# Designing an antibody Fv against a plasmid stabilization protein

The target was a bacterial plasmid stabilization system protein, or possibly one domain of it.

Target sequence: MRIEIKASFVKDLKTVPKDFREKITTVICTMEQASNLSNLTGIKKLKGYQNFYRIQVGAYRLGFVLEENTIVLVRFLHRKEIYRFFP

Starting Fv: VH: EVQLVESGGGLVKPGGSLRLSCAASGFTFSSYYMHWVRQTPEKRLEWVATIYHDGSGTYFPDSVKGRFTISRDNAKNSLYLQMNSLRAEDTAVYYCARGEMLGGLPIPRVMDVWGQGTTVTVSS VL: DIVMTQTPLSLSVTPGQPASISCKSSQRDRYPNVDPDVNWYLQKPGQSPQLLIYYADDRFSGVPDRFSGSGSGTDFTLKISRVEAEDVGVYYCMQGSDYPFTFGGGTKVEIK

In silico complex, binder last:
Amino acid sequence: MRIEIKASFVKDLKTVPKDFREKITTVICTMEQASNLSNLTGIKKLKGYQNFYRIQVGAYRLGFVLEENTIVLVRFLHRKEIYRFFP
Amino acid sequence: EVQLVESGGGLVKPGGSLRLSCAASGFTFSSYYMHWVRQTPEKRLEWVATIYHDGSGTYFPDSVKGRFTISRDNAKNSLYLQMNSLRAEDTAVYYCARGEMLGGLPIPRVMDVWGQGTTVTVSS
Amino acid sequence: DIVMTQTPLSLSVTPGQPASISCKSSQRDRYPNVDPDVNWYLQKPGQSPQLLIYYADDRFSGVPDRFSGSGSGTDFTLKISRVEAEDVGVYYCMQGSDYPFTFGGGTKVEIK
């Protein structure tokens, strides 16, 4: 699947510990190689929103949108913070 | 040390075709998204095309979609723009530009290195 | 398409004085709570554009700290705290929030 990255995601990474930055890089590589969302573990669709998803990465959450065959990475925040800002 | 050098500009009549090249050096070309951006005689900047690092995806504005094709040869560190059915409004200086990498992630929306440009003039 | 409107069209500045350039987008990012993808470029006379600021307020590597960016939503600003002779050129904002990527019309900065 194609990956697009928003500025907010990049800014979020600046506050994320190095080990989680490494983990998210692995998750992104898996997303690029995946043919659809069913191949991804830890995924959950956000209730009340169309095509908004999150993936659990330890204590952090990757918030993204699926548009056609493109995954748009929007946020990467601690589980305690992400739902204040995503969607 | 990081360099992008465009070539292939020239004078062409409306309806003609032209192929631009961009030679890259000083970085791992195959890791980067690449773009073409043009500057009109009025000094307006216009994005023209984007290509993924592996060539798997391309994007164009409606003004050139169907007439222009972007391609790359990662073995030769080269980027190309094939321009067909040229119009007077395609007259511009054409730049190749590199999409930035941040923390090992390709960031196609930020253009950190630009070439010197090659001039295309479409005139009857 | 997102239209980027820059003001002023030109500035004539006494060396050592501040300068401020405004860039307004015709719409916000289509995703709620998303930081702006607005970048600033400088084209010095006879040169190609060079990146100054990305993501509204992050200085690119090697850019002097007299350059600062700010803004959110639809309103963005580039400030030069003390203009130097080497800062002469045309400044462009660009949005990367949505295809097609679009540039502002440019602001020419000159030394008085």
């Amino acid at each position: 699947m194609r990956i697009e990255i928003k500025a907010s995601f990049v800014k979020d990474l600046k506050t994320v510990p190095k080990d989680f930055r490494e983990k998210i890089t692995t998750v992104i590589c898996t997303m690029e190689q995946a043919s659809n969302l069913s191949n991804l573990t830890g995924i959950k669709k956000l209730k009340g929103y169309q095509n908004f998803y999150r993936i659990q990465v330890g204590a952090y959450r990757l918030g993204f949108v699926l548009e056609e065959n493109t995954i748009v990475l929007v946020r990467f925040l601690h589980r305690k913070e992400i739902y204040r800002f995503f969607p | 040390e990081v360099q992008l050098v465009e070539s292939g500009g020239g004078l062409v009549k409306p309806g003609g075709s032209l192929r631009l090249s961009c030679a890259a050096s000083g970085f791992t070309f195959s890791s980067y998204y690449m773009h073409w951006v043009r500057q009109t005689p009025e000094k307006r900047l216009e994005w023209v095309a984007t290509i993924y690092h592996d060539g798997s995806g391309t994007y164009f504005p409606d003004s050139v979609k169907g007439r222009f094709t972007i391609s790359r040869d990662n073995a030769k560190n080269s980027l190309y723009l094939q321009m067909n059915s040229l119009r007077a409004e395609d007259t511009a200086v054409y730049y190749c530009a590199r999409g930035e990498m941040l923390g090992g992630l390709p960031i196609p929306r930020v253009m950190d290195v630009w070439g010197q440009g090659t001039t295309v003039t479409v005139s009857s | 398409d997102i239209v980027m409107t820059q003001t002023p069209l030109s500035l004539s500045v006494t060396p050592g004085q501040p300068a401020s350039i405004s860039c307004k987008s015709s719409q916000r990012d289509r995703y709620p709570n998303v930081d702006p993808d607005v970048n600033w470029y400088l084209q010095k006379p006879g040169q190609s554009p060079q990146l100054l600021i990305y993501y509204a307020d992050d200085r690119f590597s090697g850019v002097p700290d007299r350059f600062s960016g700010s803004g959110s939503g639809t309103d963005f600003t580039l400030k030069i705290s003390r203009v130097e002779a080497e800062d002469v050129g045309v400044y462009y904002c660009m949005q990367g929030s949505d295809y097609p990527f679009t540039f502002g019309g440019g602001t020419k900065v000159e030394i008085k």

The site combined strand residues, including R2, E4, K6 and E67, with a helix carrying A7, V10, K11 and K14, and extended to the C-terminal P87. Target residues have no prefix here, while H: and L: mark the binder's heavy and light chains, each numbered sequentially. All structures and changes in binding were computed predictions, with none measured. Each trial modified the reference, meaning the best design up to that point.

## Trial 1: H:G57S and H:G103F

With H:G57S in CDR-H2 and H:G103F in CDR-H3, the modelled interaction got stronger, and both entered the reference. The serine rested against R2, which glycine had only grazed. The phenylalanine lay against V10, L13, K14 and R21, where glycine had made no lasting contact. Covering these aliphatic groups may have helped, but H:Y52 and H:Y59 also gained hydrogen bonds, and neither mutation was tested alone.

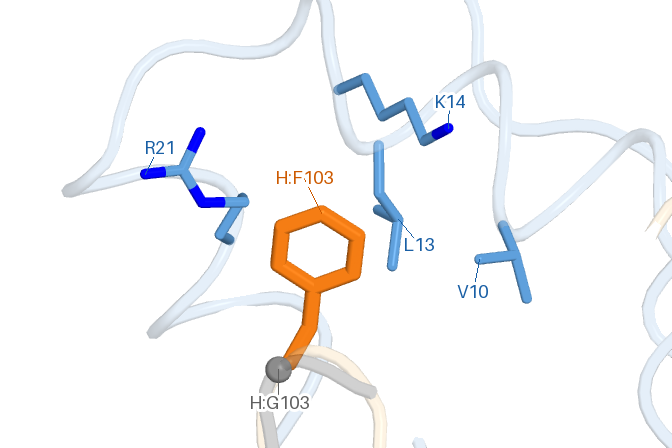
H:G103F beside V10, L13, K14 and R21, with the old residue gray, the new side chain orange and the target blue. These views use one predicted model apiece and draw its polar contacts as dashes; the text follows the consensus of the predictions, so the two can differ.

## Trial 2: L:S97T

The CDR-L3 mutation L:S97T was computed to be neutral and was not kept. Both residues hydrogen-bonded to K6 through their backbone, which probably explained why an extra side-chain methyl group mattered little.

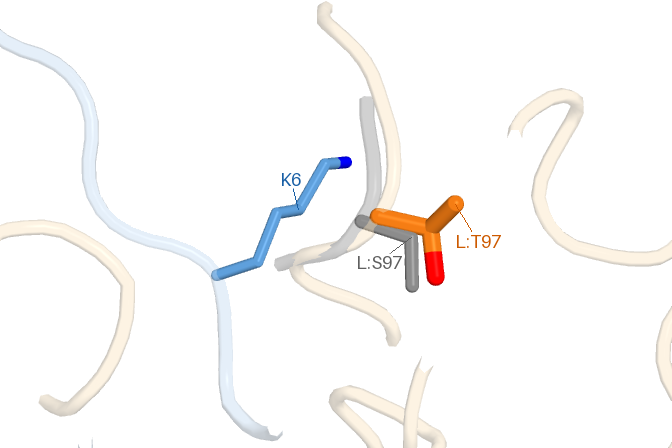
L:S97T next to target K6.

## Trial 3: L:D37I

The calculation strongly disfavored L:D37I in CDR-L1. Aspartate had only brushed A7, and isoleucine did reach I5, but the hydrogen bond from H:Y33 to the I3 backbone disappeared, as did CDR-H3 contacts with I5 and V10. A branched, nonpolar side chain near the charged K6 may have unsettled the wider interface.

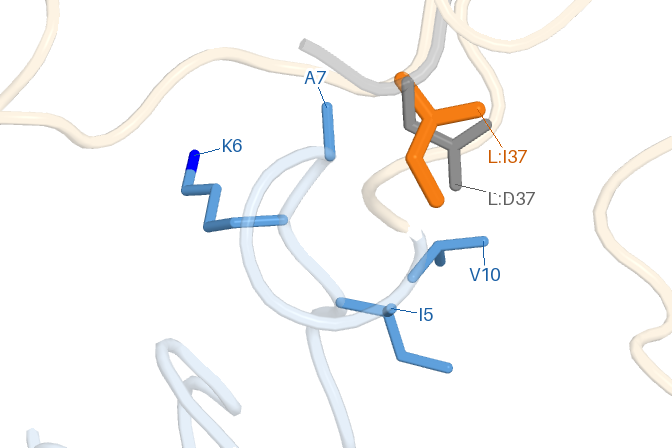
L:D37I near I5, K6, A7 and V10, with the old binder superimposed on the new pose.

## Trial 4: H:Y59Q and H:F103R

Combining H:Y59Q in CDR-H2 with H:F103R left the modelled interaction about the same, so the reference stood. Glutamine lost the tyrosine's hydrogen bond to R2, and arginine kept none of the phenylalanine's contacts. New hydrogen bonds, from H:S57 to R2 and from H:Y52 to the I3 backbone, may have compensated. In this combination, the ring at H:103 was dispensable.

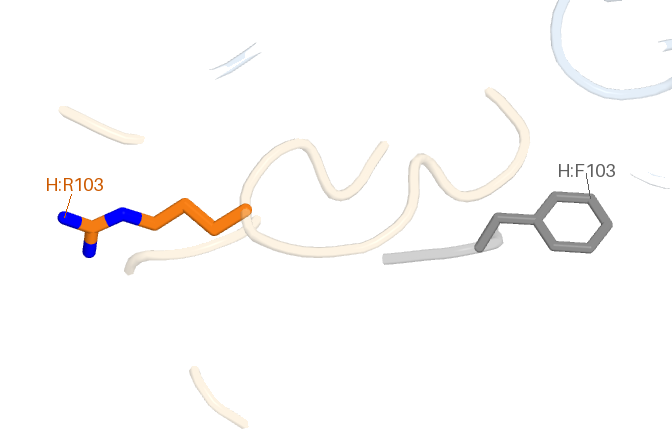
H:F103R, with the old binder overlaid on the new pose and no target residue close enough to draw.

## Trial 5: L:Y31G

L:Y31G in CDR-L1 made the modelled interaction much weaker. The tyrosine had lain against K6, V65, E67 and V72 while hydrogen-bonding to E67, whereas glycine merely grazed F52. Nearby L:N33 also lost hydrogen bonds to R75 and the F85 backbone, suggesting that the ring both covered the strand surface and steadied its own loop.

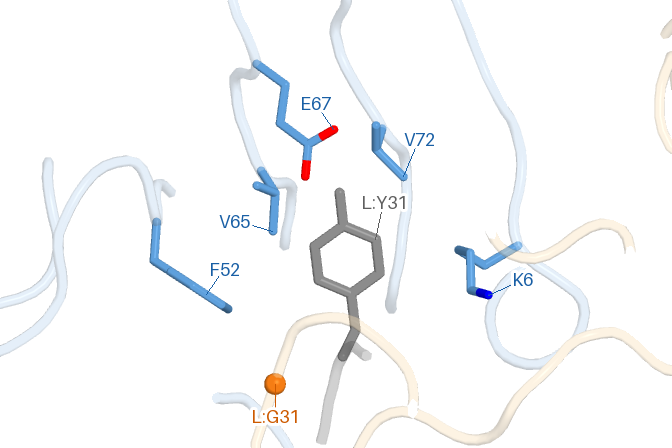
L:Y31G among K6, F52, V65, E67 and V72.

## Trial 6: H:H53K and H:L102G

The pairing of H:H53K in CDR-H2 and H:L102G in CDR-H3 was computed to be unfavorable. Lysine replaced the histidine's hydrogen bond to E32 with a salt bridge, while glycine gave up the leucine's contact with V10. H:I107 also left I5. Lost hydrophobic contact plausibly outweighed the new charge pairing, although the two mutations were not separated.

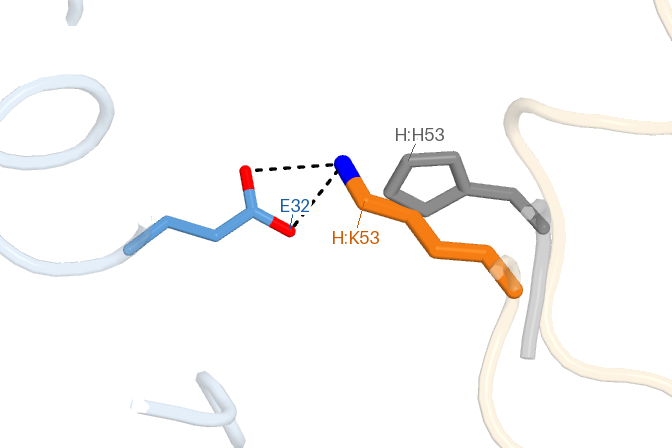
H:H53K beside target E32.

## Trial 7: H:L102V

H:L102V made little difference to the calculation, and leucine was retained. Valine still met V10, so a shorter aliphatic side chain appeared sufficient for this nonpolar spot on the helix.

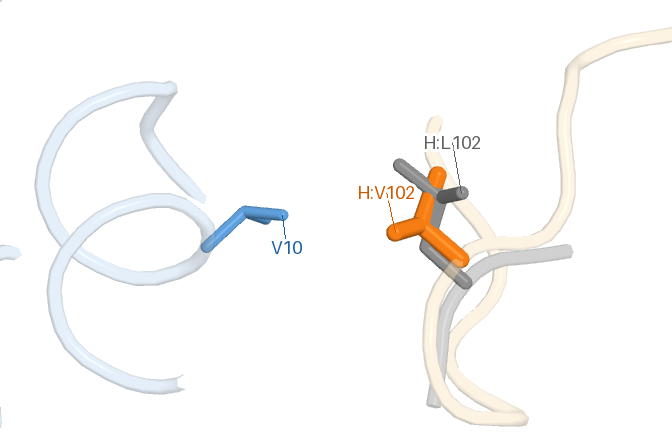
H:L102V next to target V10.

## Trial 8: L:P32F

The calculation neither favored nor disfavored L:P32F in CDR-L1, and proline stayed. It had only skimmed P87, and phenylalanine likewise made glancing contact with F85 and P87. The larger ring apparently found little surface to bury.

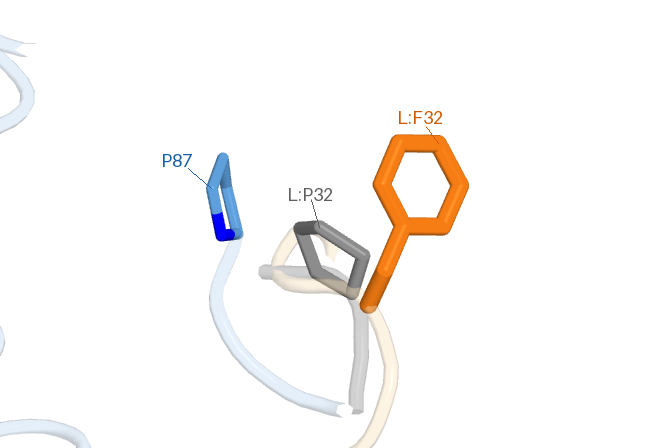
L:P32F near target P87.

## Trial 9: L:P36W

With L:P36W in CDR-L1, the modelled interaction got weaker. Proline had made marginal contact with A7, and tryptophan found no stable partner. Its neighbor L:D35 lost contact with A7, S8 and K11, so the proline's rigid backbone or small size may have helped seat the loop against the helix.

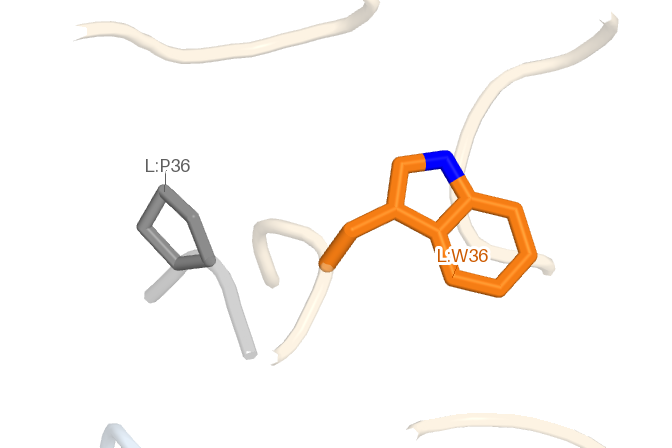
L:P36W, with no target residue near enough to show.

## Trial 10: L:D37E

L:D37E was favored by the calculation and joined the reference. Where aspartate had scarcely reached A7, glutamate lay against K6 and A7, formed a salt bridge with K6 and hydrogen-bonded to the A7 backbone, although L:V34 lost contact with K6. The extra methylene probably placed the carboxylate better. Taken with the isoleucine result, this suggested that both charge and reach mattered.

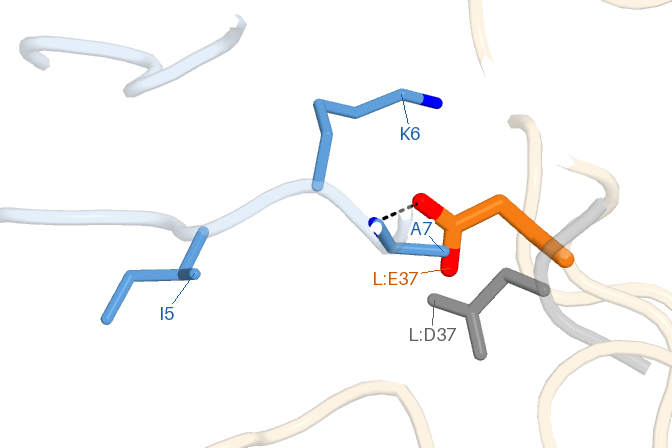
L:D37E alongside I5, K6 and A7.

## Trial 11: H:I107F

The CDR-H3 mutation H:I107F was computed to be unfavorable. Phenylalanine preserved the isoleucine's contact with I5 and also reached V10, so the contacts did not explain the result. Touching more of the target was no guarantee of a better prediction.

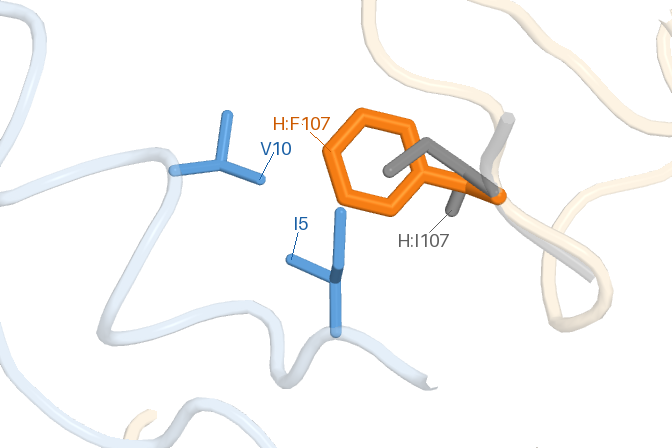
H:I107F beside I5 and V10.

## Trial 12: H:P108L

H:P108L in CDR-H3 made the modelled interaction stronger and was carried forward. Proline had had no consistent target partner, but leucine settled against E4. H:Y52 and H:Y59 switched their hydrogen bonds to E4, from E32 and R2 respectively. The gain may have come from this regrouping around E4, or from lifting proline's restraint on the loop.

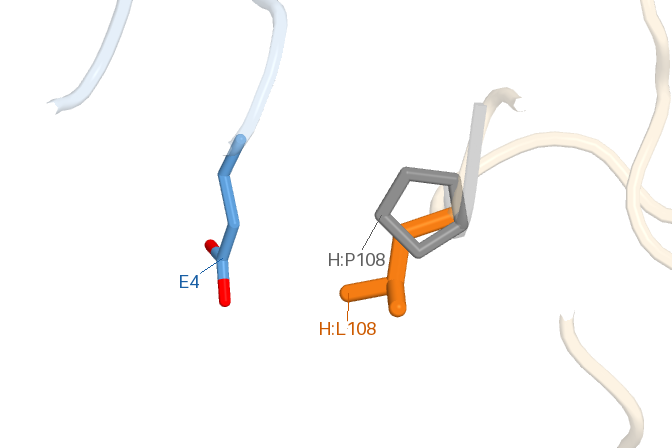
H:P108L next to target E4.

## Trial 13: L:D35W

L:D35W in CDR-L1 was roughly neutral in the calculation and was not adopted. Tryptophan met A7, S8 and K11 just as aspartate had, while L:Y55 lost contact with K11. The position seemed to tolerate bulk without rewarding it.

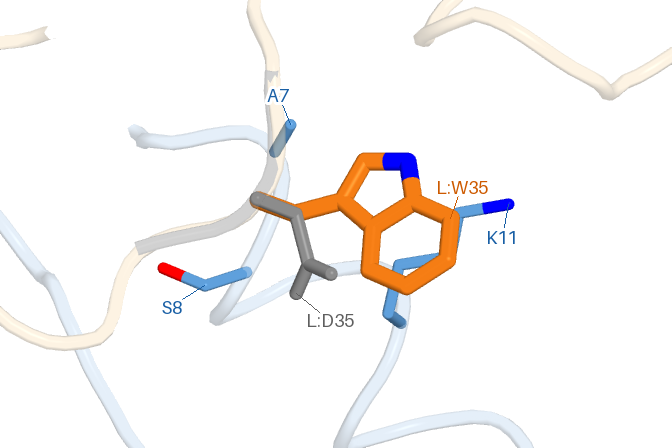
L:D35W against A7, S8 and K11.

## Trial 14: L:Y31K and L:N33V

Together, L:Y31K and L:N33V were computed to be highly unfavorable. Neither new residue held on to the target. The tyrosine's contacts with K6, V65, E67 and V72 vanished, along with the asparagine's contacts with R75, F85 and P87. The salt bridges from L:D29 to K6 and from L:R30 to E67 also broke. This agreed with the earlier cost of removing L:Y31, but left the share due to L:N33V unknown.

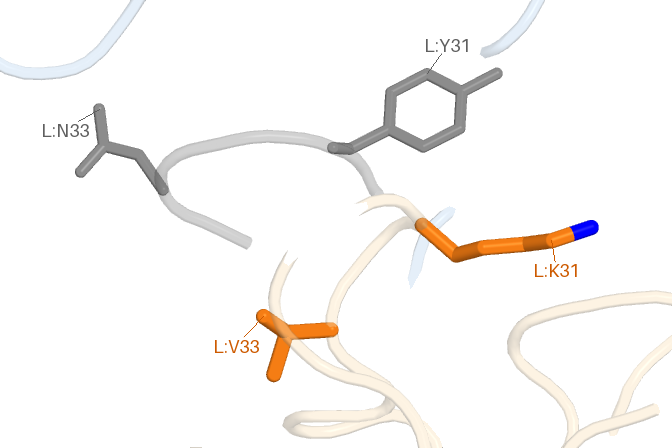
L:Y31K and L:N33V, with the old binder placed on the new pose and no target residue close enough to draw.

## Trial 15: H:L108T

After H:L108T, the modelled interaction was essentially unchanged, and the reference kept leucine. Threonine maintained contact with E4 and hydrogen-bonded to it, while H:Y59 lost its own bond to E4. Since a small polar residue served about as well, leucine's advantage over proline probably did not depend on hydrophobicity.

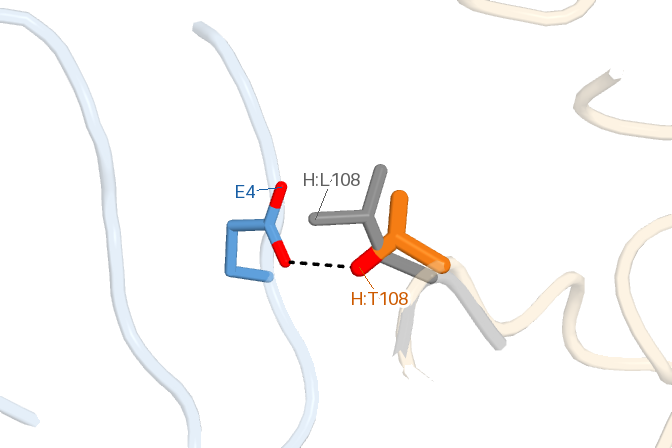
H:L108T beside target E4.

## Trial 16: L:R30S and L:D35S

The CDR-L1 pair L:R30S and L:D35S was computed to be neutral and was not kept. Serine at L:30 forfeited the arginine's salt bridge with E67, while serine at L:35 preserved contact with A7, S8 and K11. Unless the mutations offset each other, that salt bridge contributed little.

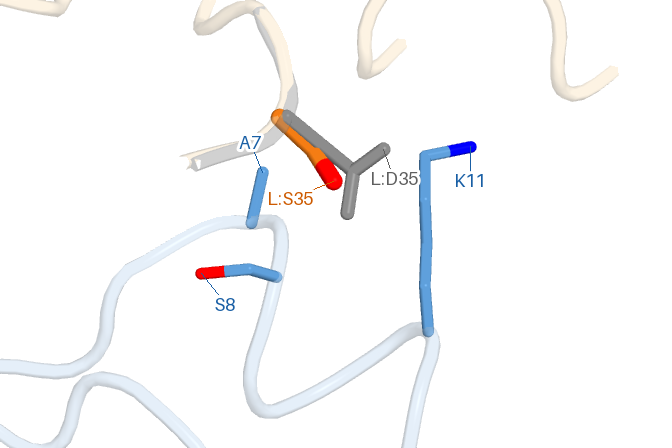
L:D35S near A7, S8 and K11.

## The final design and what the target favored

The best design was the reference established in trial 12, carrying H:G57S, H:G103F, H:P108L and L:D37E. Its modelled interaction was much stronger than that of the starting Fv, and its interface was predicted with confidence.

Final Fv: VH: EVQLVESGGGLVKPGGSLRLSCAASGFTFSSYYMHWVRQTPEKRLEWVATIYHDGSSTYFPDSVKGRFTISRDNAKNSLYLQMNSLRAEDTAVYYCARGEMLFGLPILRVMDVWGQGTTVTVSS VL: DIVMTQTPLSLSVTPGQPASISCKSSQRDRYPNVDPEVNWYLQKPGQSPQLLIYYADDRFSGVPDRFSGSGSGTDFTLKISRVEAEDVGVYYCMQGSDYPFTFGGGTKVEIK

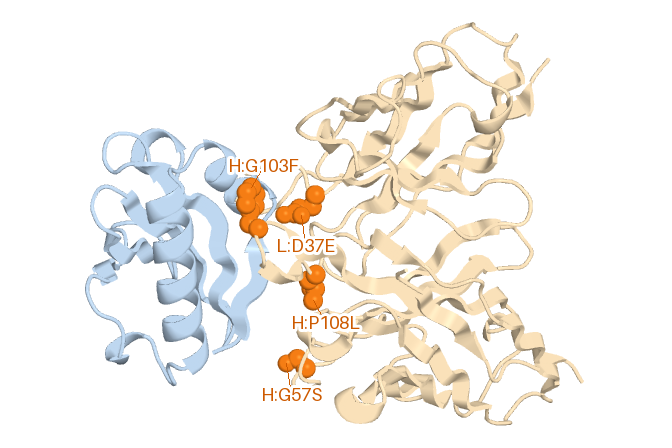
The final complex, with the target pale blue, the binder pale orange and side chains that differ from the start as orange spheres.

In the light chain, the predictions favored tyrosine at L:31, covering K6, V65 and V72 and hydrogen-bonding to E67, and a long acidic side chain at L:37 to reach K6 and the A7 backbone. L:N33 engaged the target's C-terminus, and L:D57 and L:D58 paired with the helix lysines, although none of these was tested alone. L:32, L:35 and L:97 tolerated the substitutions tried.

In the heavy chain, the predictions favored leucine or threonine at H:108 against E4, and accepted leucine or valine at H:102 against V10. Serine at H:57 and phenylalanine at H:103 were favored as a pair, without evidence that the ring was essential.

The changes to avoid, according to the predictions, were removing the L:31 tyrosine, replacing the L:37 acid with isoleucine, placing large aromatics at L:36 or H:107, and combining glycine at H:102 with lysine at H:53.